# Side-chain requirements of an antibody Fv against Sulfolobaceae ubiquitin

A protein surface that mixes aliphatic and charged side chains poses a double problem: a binder must cover the nonpolar groups while leaving the charges either paired or in water. The site considered here, on ubiquitin from Sulfolobaceae, was of this kind. Its β-strands displayed isoleucine, leucine and valine alongside lysine, arginine and glutamate, and the adjoining loops offered backbone groups for hydrogen bonding.

Target sequence: MVKVILRGPLSNTFGQSIFLINDDNLISVLKNFDKFGLIIDQGKVKPGYIVLVNGKDSRLLDTVTLGDSDVVEIIPINHGG

Starting Fv: VH: QVQLQQSGPRLVRPSQTLSLTCAISGDSVSSTGYAWSWIRQSPSRGLEWLGRTYYYGQWFNEYAVSVKSRITVNPDTSRNQFTLQLNSVTPEDTALYYCARGGLFYPSIDFDYWGQGTLVTVSS VL: QSALTQPASVSGSPGQSITISCTGTSSEIASLDIVTWYQQHPDKAPKVLLYYVDKRASGVSSRFSGSKSGNTASLTISGLQAEDQADYHCSSDSLNDLFVFGGGTKLTVL

This is the structural model for those sequences.
């Protein structure tokens, strides 16, 4: 199970702070709980979110297979504040 | 080394707000990669994490479900400290309160530095 | 009530090994992959012993080791010493909260 940790106010938005997802692809993992397309649009992370894989920005990583030891963190950010 | 020094009243009346302060030396409350938590301990409930504040491009808060309707944790960068406010307290909020630092991002260590503790009694 | 169950007390003699368990008792704690163990002496704040199940914090003796199997994480203390007499706490995360603690275990060294 991949562990997804929702940072800041996202836990209120999705009703819980942590999701355990049985998938090995980052976008598929995120789509699993993003029922209303708040984070993912057309297979990509929307602007206003930082997605970390094991503490590293996902945009700096090559495609990786996720597994039971992996942690995904989602941080909402606002322009200007 | 990092040190956390707590201050605040030890007696609070029911329905009032419990307010505690944690002053930080040897690190910054806005230090990226760390989060600043309040944790309490009582004989009936053991250790309970209450909430934290941290800076990552902006300030964030995360609170335990059991207290999220009553709690505020605020940083103060000018004094390099952070505070706990717990509203509408009852005798069940009587506990030994700690502030603590933890690592923010995986992989991280929680909680590596603790304040000295403040025993807060809630009674009339 | 805590979603992590620990025995209230454990005892052992100097030189023996003991194990303290931490069991997830709720579907919200189905995975124990991020477990931290703390030692707390009387009138002191807790101190991290192990994190991520089995990794020792800096300066912690190799007499302290950790493991997990199923819904149970374990702290093992080998070669018990008098100074090991303390309270021991486990913590993990849950679906709802970032940090959940067990009820604590008092270790007595006889």

All structures were computed, as was every judgment of whether a mutation strengthened, weakened or preserved binding; nothing was measured. Numbering is sequential along each chain and follows no antibody convention. Binder residues carry the label VH or VL, and unlabeled residues belong to the target.

In the starting model, CDR-H2 lay against Ile50, Ile75 and the turn around Gly8, while framework residue VH Glu62 formed a salt bridge with Arg7. CDR-H3 covered Leu52, Val71 and Glu73, and CDR-L3 met Lys3 and the stretch from Ser17 to Leu20. Each candidate was made from, and compared with, the current lead, initially the starting Fv.

## 1. VH F105Q/Y106N

The bottom line on VH F105Q/Y106N was much poorer predicted binding. In CDR-H3, VH Phe105 had rested on Leu52, Glu73 and Ile75, while VH Tyr106 had covered Asn54 and Val71 and made hydrogen bonds to Gly55, Ser69 and Glu73. The candidate could not be placed reliably on the target. Two smaller, polar amides were probably poor substitutes for rings on this largely nonpolar patch, although their effects could not be separated.

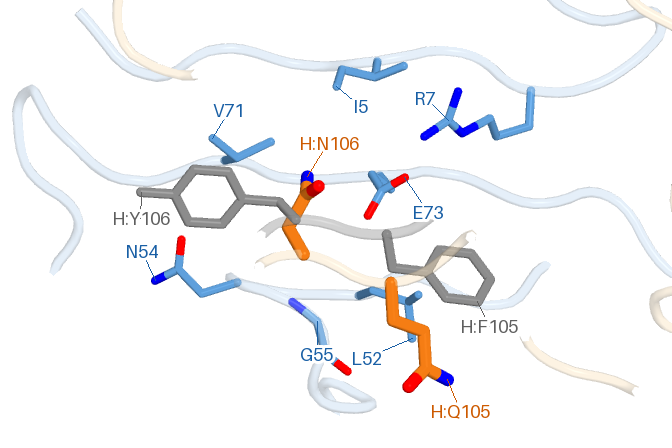
VH F105Q/Y106N, with old side chains in gray, new ones in orange, and target residues, including Leu52, Asn54, Val71 and Glu73, in blue. These views use one predicted model apiece and draw its polar contacts as dashes; a bond that most other predictions lack is treated as absent in the text.

## 2. VH F105Y

Once VH F105Y was made, the binder was predicted to grip the target more loosely than the current lead did. Tyrosine added only a hydroxyl to the ring that had contacted Leu52, Glu73 and Ile75. Burying that group without a partner may have been costly, but no dependable model of the complex emerged to show it.

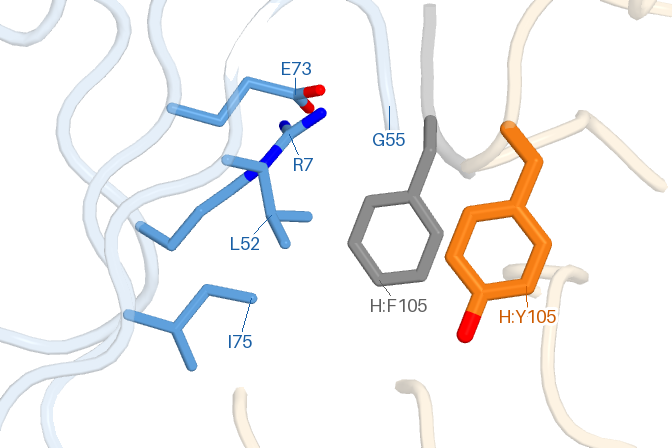
VH F105Y, laid onto the earlier design's pose, beside Arg7, Leu52, Glu73 and Ile75.

## 3. VH Y54F/Y56L

Modeling suggested that, upon VH Y54F/Y56L, the binder lost affinity for the target. In CDR-H2, VH Tyr54 had only grazed Arg7 and Gly8, whereas VH Tyr56 had lain against Ile50 and Ile75. Loss of the latter ring was the more obvious suspect, but the mutations came together and the candidate's binding geometry was uncertain.

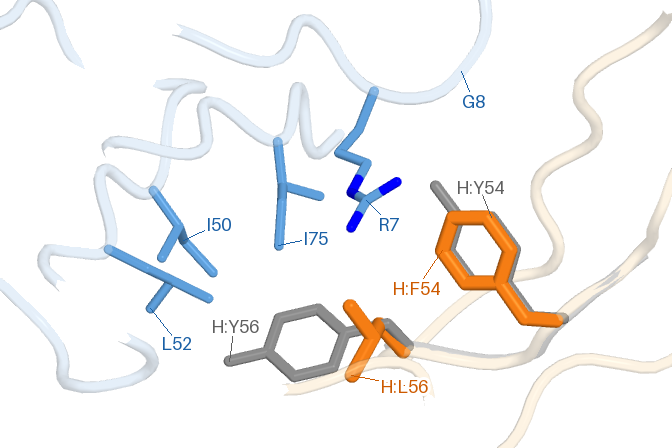
VH Y54F/Y56L, superimposed on the earlier design's pose, near Arg7, Gly8, Ile50 and Ile75.

## 4. VH G57L

VH G57L merited a look because it greatly improved predicted binding. VH Gly57, in CDR-H2, had made no lasting contact with the target, whereas the leucine reached Ile77. Pairing two aliphatic side chains probably buried additional nonpolar surface, and replacing glycine may also have stiffened the loop. This candidate became the current lead.

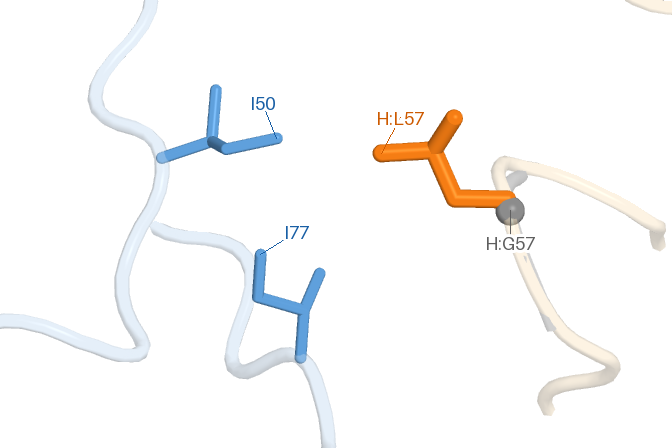
VH G57L with target residues Ile50 and Ile77.

## 5. VL I29V/L95G

When target binding was assessed for VL I29V/L95G, the candidate was predicted to bind less strongly than the current lead. Neither residue at VL position 29, in CDR-L1, engaged the target steadily. In CDR-L3, VL Leu95 had covered Ile18 and Leu20 and formed main-chain hydrogen bonds with Ser17 and Ile18. Glycine kept only the Ser17 bond, and neighboring VL Asn96 lost its own bond to that residue. A looser, less well packed loop was a plausible cause, though an indirect effect of VL I29V remained possible.

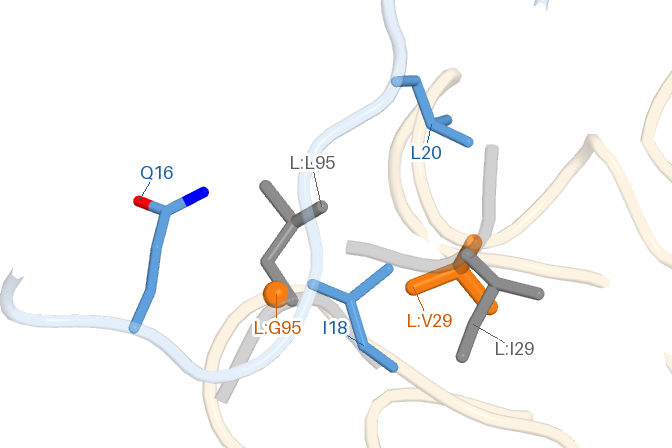
VL I29V/L95G with Gln16, Ile18 and Leu20 of the target.

## 6. VL A30Y

For VL A30Y, the computed verdict was poorer binding. VL Ala30, in CDR-L1, had brushed Leu20, and the much larger tyrosine found no steady contact at all. The added bulk thus gained nothing, although so small a change in contacts did not explain the decline.

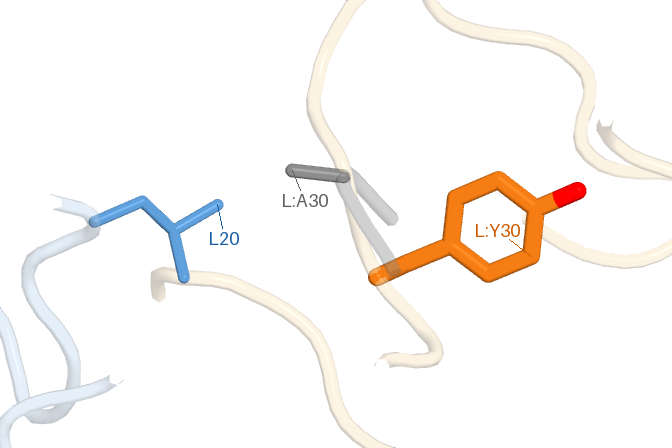
VL A30Y and the target's Leu20.

## 7. VL D93L/L98I

With VL D93L/L98I in place, the binder was expected to hold the target more tightly than the current lead did. In CDR-L3, VL Leu93 gave up the aspartate's salt bridge to Lys3 but stayed against Ile18. Lys3 found other partners, pairing with VL Asp33 and touching VL Ser31, which may have offset the loss.

VL Ile98 lightly touched Ser17, where the leucine had also skimmed Ile5 and Arg7, and VH Tyr106 exchanged its contact with Asn54 for one with Ile5. This comparison alone could credit neither mutation, and both were carried forward.

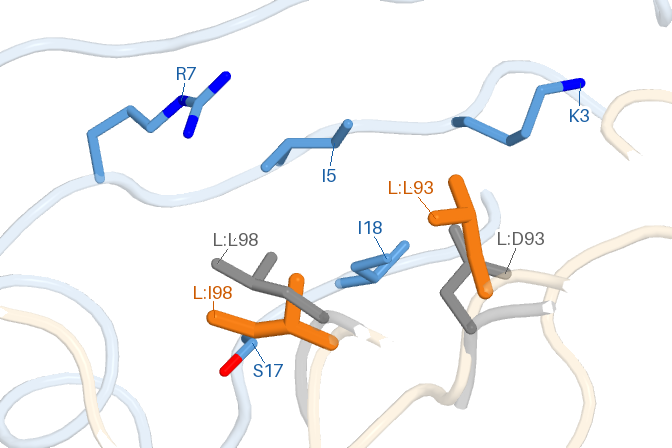
VL D93L/L98I among Lys3, Ile5, Arg7, Ser17 and Ile18.

## 8. VL L93D

Modeling indicated that the reversion VL L93D cost the binder affinity. The Lys3 salt bridge returned and the Ile18 contact persisted, but VL Ser31 left Lys3, VH Phe105 left Arg7, and VH Tyr106 moved from Ile5 back to Asn54. VH Tyr54 gained a hydrogen bond to the Gly8 backbone. In this background leucine was preferred and was retained, perhaps because the ion pair did not repay the cost of desolvating a carboxylate beside Ile18.

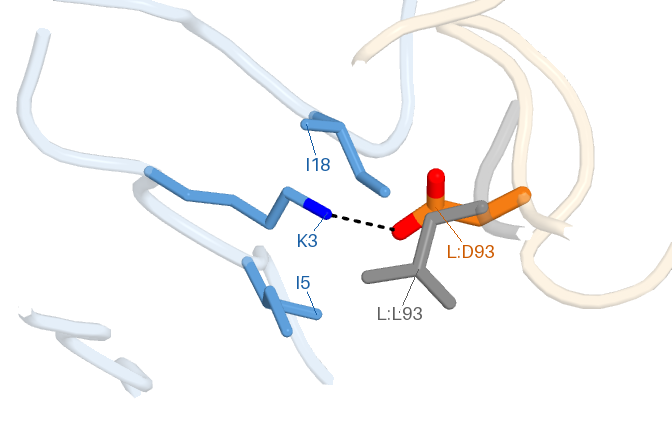
VL L93D beside Lys3, Ile5 and Ile18.

## 9. VH F105W/VL S94Y

VH F105W/VL S94Y deserved attention because it impaired modeled binding. Tryptophan kept the phenylalanine's contacts with Arg7, Leu52 and Ile75 but lost that with Glu73. VL Tyr94, in CDR-L3, made only glancing contact with Ile18, as the serine had. Either larger side chain could have fitted less well.

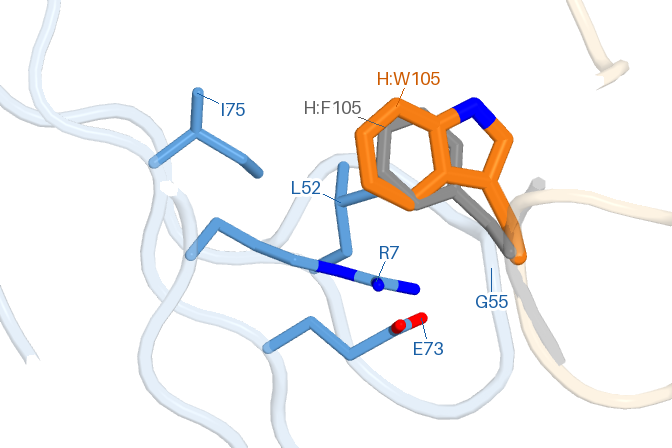
VH F105W with Arg7, Leu52, Glu73 and Ile75.

## 10. VH Y54P/F105W

Assessed for binding to the target, VH Y54P/F105W was predicted to bind about as strongly as the current lead. This time tryptophan kept all four of the phenylalanine's partners and added Gly55. VH Pro54 grazed only Arg7, VH Tyr56 lost Ile75, and VH Phe60 traded Pro9 and Pro76 for Arg7. Gains in CDR-H3 may have balanced losses in CDR-H2. Tryptophan appeared tolerable in this pairing, but neither mutation was kept.

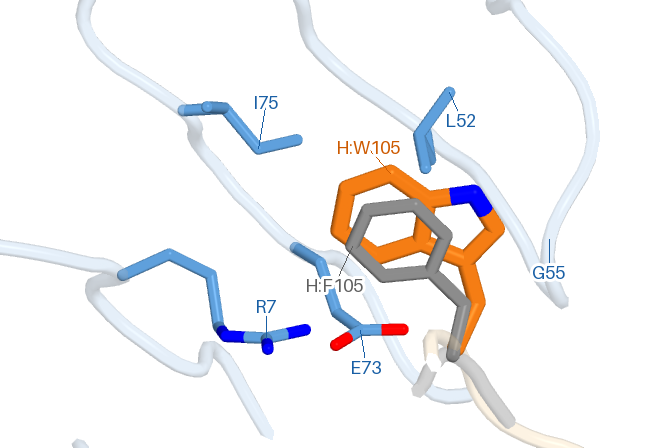
VH F105W with Arg7, Leu52, Gly55, Glu73 and Ile75.

## 11. VH Q58L/F105A

The upshot of VH Q58L/F105A was far poorer predicted binding. In CDR-H2, VH Leu58 still lay against Ile77 but could not reproduce the glutamine's hydrogen bond to the Asn78 backbone. VH Ala105 scarcely reached Leu52, Gly55 and Glu73, leaving the ring's former site largely uncovered, and VH Phe60 lost Gly8. The missing ring probably mattered, although the lost hydrogen bond may have contributed too.

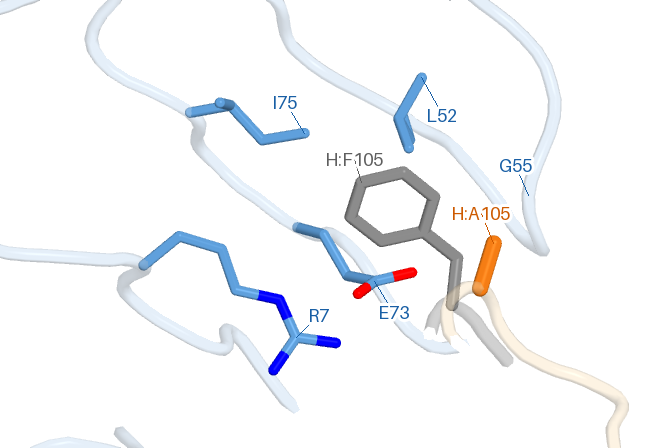
VH F105A opposite Arg7, Leu52, Gly55, Glu73 and Ile75.

## 12. VH L104A/VL L93D

Once VH L104A/VL L93D was introduced, the binder was predicted to grip the target more tightly than the current lead did. In CDR-H3, VH Leu104 had hydrogen-bonded to Arg7 through its backbone, whereas alanine merely brushed Arg7 and Glu73. VL Asp93 restored the salt bridge to Lys3, which lost its contact with VL Ser31. VH Tyr106 shifted from Ile5 to Asn54 and lost its Gly55 hydrogen bond.

Because VL L93D alone had been unfavorable in the same lead, the gain pointed to VH L104A. The contacts did not explain it, though a smaller residue may have relieved crowding in the loop. Both mutations were carried forward.

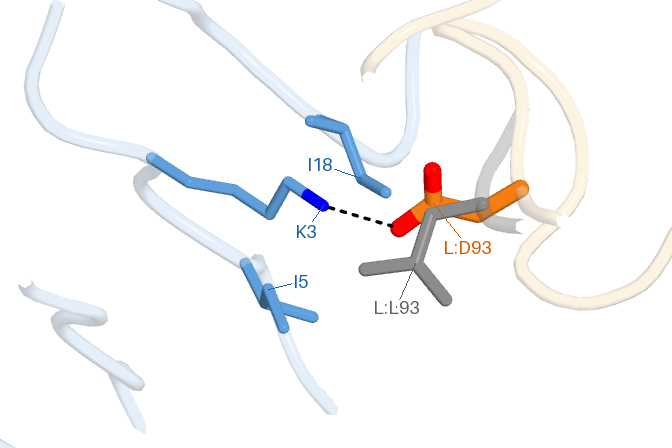
VL L93D with target residues Lys3, Ile5 and Ile18.

## 13. VL N96Q

Modeling suggested that, after VL N96Q, the binder retained about the same affinity. Both residues at this CDR-L3 position bonded to Ser17 through the main chain, which would explain why an extra side-chain methylene mattered little. The mutation was not adopted.

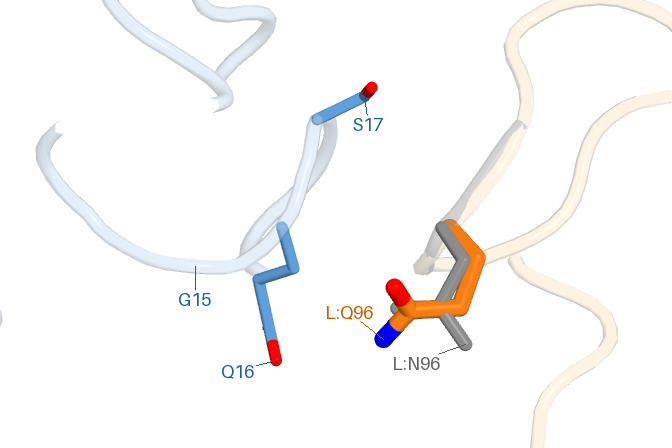
VL N96Q near Gly15, Gln16 and Ser17.

## 14. VL I98V

VL I98V was of interest because it weakened predicted binding. The isoleucine had lightly touched Ile5, Arg7 and Ser17, whereas valine just reached Arg7. VH Glu62 also lost its close packing against Arg7. The extra carbon of isoleucine may therefore have helped fill the space around that arginine, and the current lead stood.

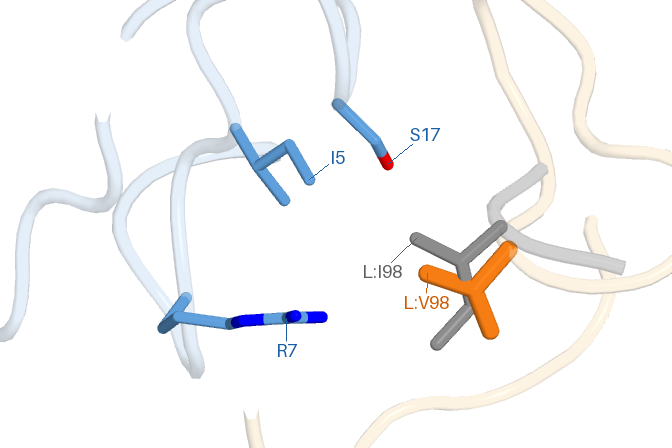
VL I98V beside Ile5, Arg7 and Ser17.

## 15. VH Y106L

When binding was computed for VH Y106L, the candidate bound far less strongly than the current lead. Leucine lost Asn54 but kept Val71 and the backbone hydrogen bond to Glu73, and it even added packing against Glu73 and a main-chain bond to Gly55. Farther away, VH Phe60 lost Gly8 and Pro9, and VH Glu62 no longer packed against Arg7. The local contacts did not account for so large a decline; the tyrosine may have helped seat the Fv as a whole.

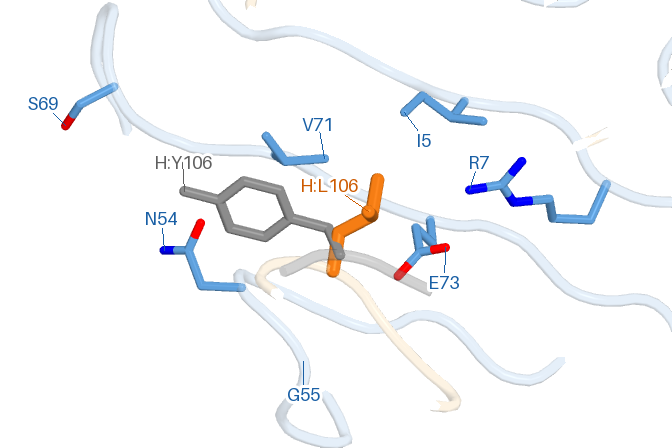
VH Y106L with Asn54, Gly55, Ser69, Val71 and Glu73.

## 16. VH R52H/Y106G

The net result of VH R52H/Y106G was poorer predicted binding. Glycine kept the backbone bond to Glu73 but gave up Val71 and Asn54, the latter taken over by VH Pro107. VH Phe60 again lost Gly8 and Pro9, and VL Leu95 lost Leu20. In CDR-H2, VH Arg52 had placed a positive charge close to Arg7, which the mostly neutral histidine only grazed. Reduced repulsion might explain why the decline was milder than for VH Y106L, but the histidine was never tested alone.

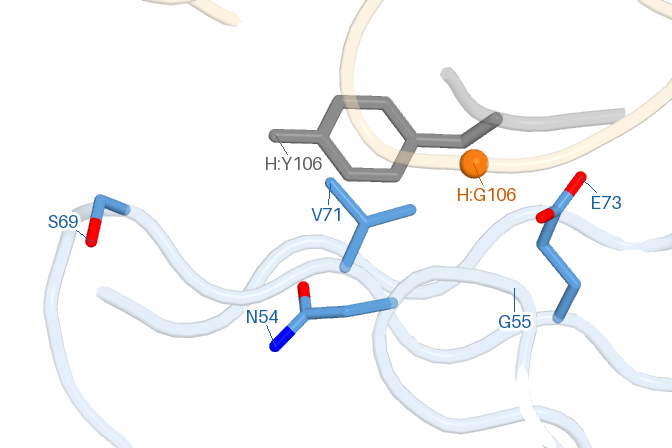
VH Y106G near Asn54, Gly55, Val71 and Glu73.

## 17. VH Y56V/VL D93H

After VH Y56V/VL D93H was made, the binder was expected to hold the target much more loosely than the current lead did. Valine failed to reach Ile50 and Ile75, which the tyrosine had covered. Histidine stayed against Ile18 but lacked the salt bridge to Lys3, and the bridge between VH Glu62 and Arg7 also disappeared. The combined loss of nonpolar cover and two ion pairs probably explained the result, though neither mutation could be singled out.

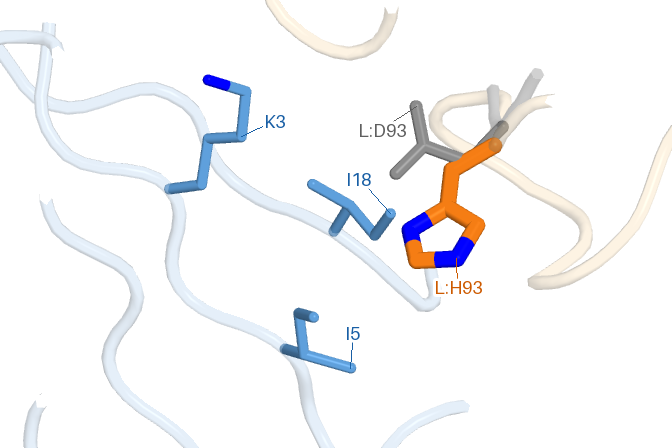
VL D93H beside Lys3, Ile5 and Ile18.

## The resulting design and the preferences of the site

Candidate 12 was the best design overall, with a confidently modeled interface and much better predicted binding than the starting Fv. It differed from the start by VH G57L/L104A and VL L98I, since VL position 93 had returned to aspartate.

Final Fv: VH: QVQLQQSGPRLVRPSQTLSLTCAISGDSVSSTGYAWSWIRQSPSRGLEWLGRTYYYLQWFNEYAVSVKSRITVNPDTSRNQFTLQLNSVTPEDTALYYCARGGAFYPSIDFDYWGQGTLVTVSS VL: QSALTQPASVSGSPGQSITISCTGTSSEIASLDIVTWYQQHPDKAPKVLLYYVDKRASGVSSRFSGSKSGNTASLTISGLQAEDQADYHCSSDSLNDIFVFGGGTKLTVL

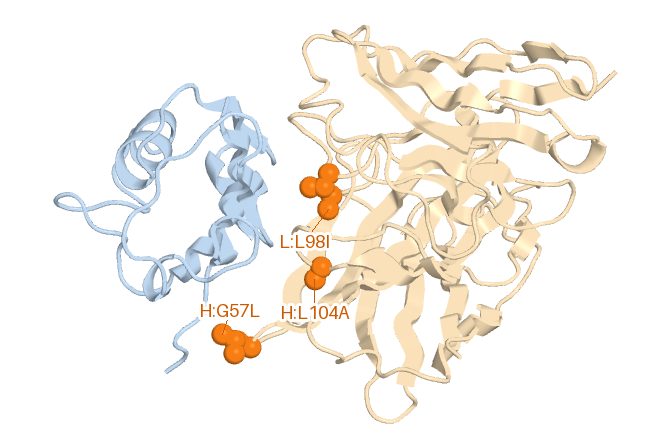
The whole final complex, with the target in pale blue, the binder in pale orange, and side chains that differ from the start as orange spheres.

The predictions favored an aromatic core in CDR-H3, with VH Phe105 over Leu52 and Ile75 and VH Tyr106 over Asn54 and Val71, preceded by a small residue, VH Ala104. Around this core they favored aliphatic side chains: VH Leu57 against Ile77, and isoleucine over valine at VL position 98. Paired mutations gave less direct support for keeping VH Tyr56 on Ile50 and Ile75, VH Gln58 bonded to Asn78, and VL Leu95 on Ile18 and Leu20.

The preferences near charged residues were less settled. VL Asp93 paired with Lys3 in the final design, yet leucine was favored in the only isolated comparison and was never combined with VH Ala104. VH Glu62, which paired with Arg7, and its aromatic neighbor VH Phe60 were never varied. VL position 96, which bonded through its backbone, accepted either amide.

The changes to avoid, on these predictions, were removing either CDR-H3 ring, adding a hydroxyl to VH Phe105, placing a bulky tyrosine at VL position 30 and, less certainly, shortening the side chains at VH position 56 and VL position 95.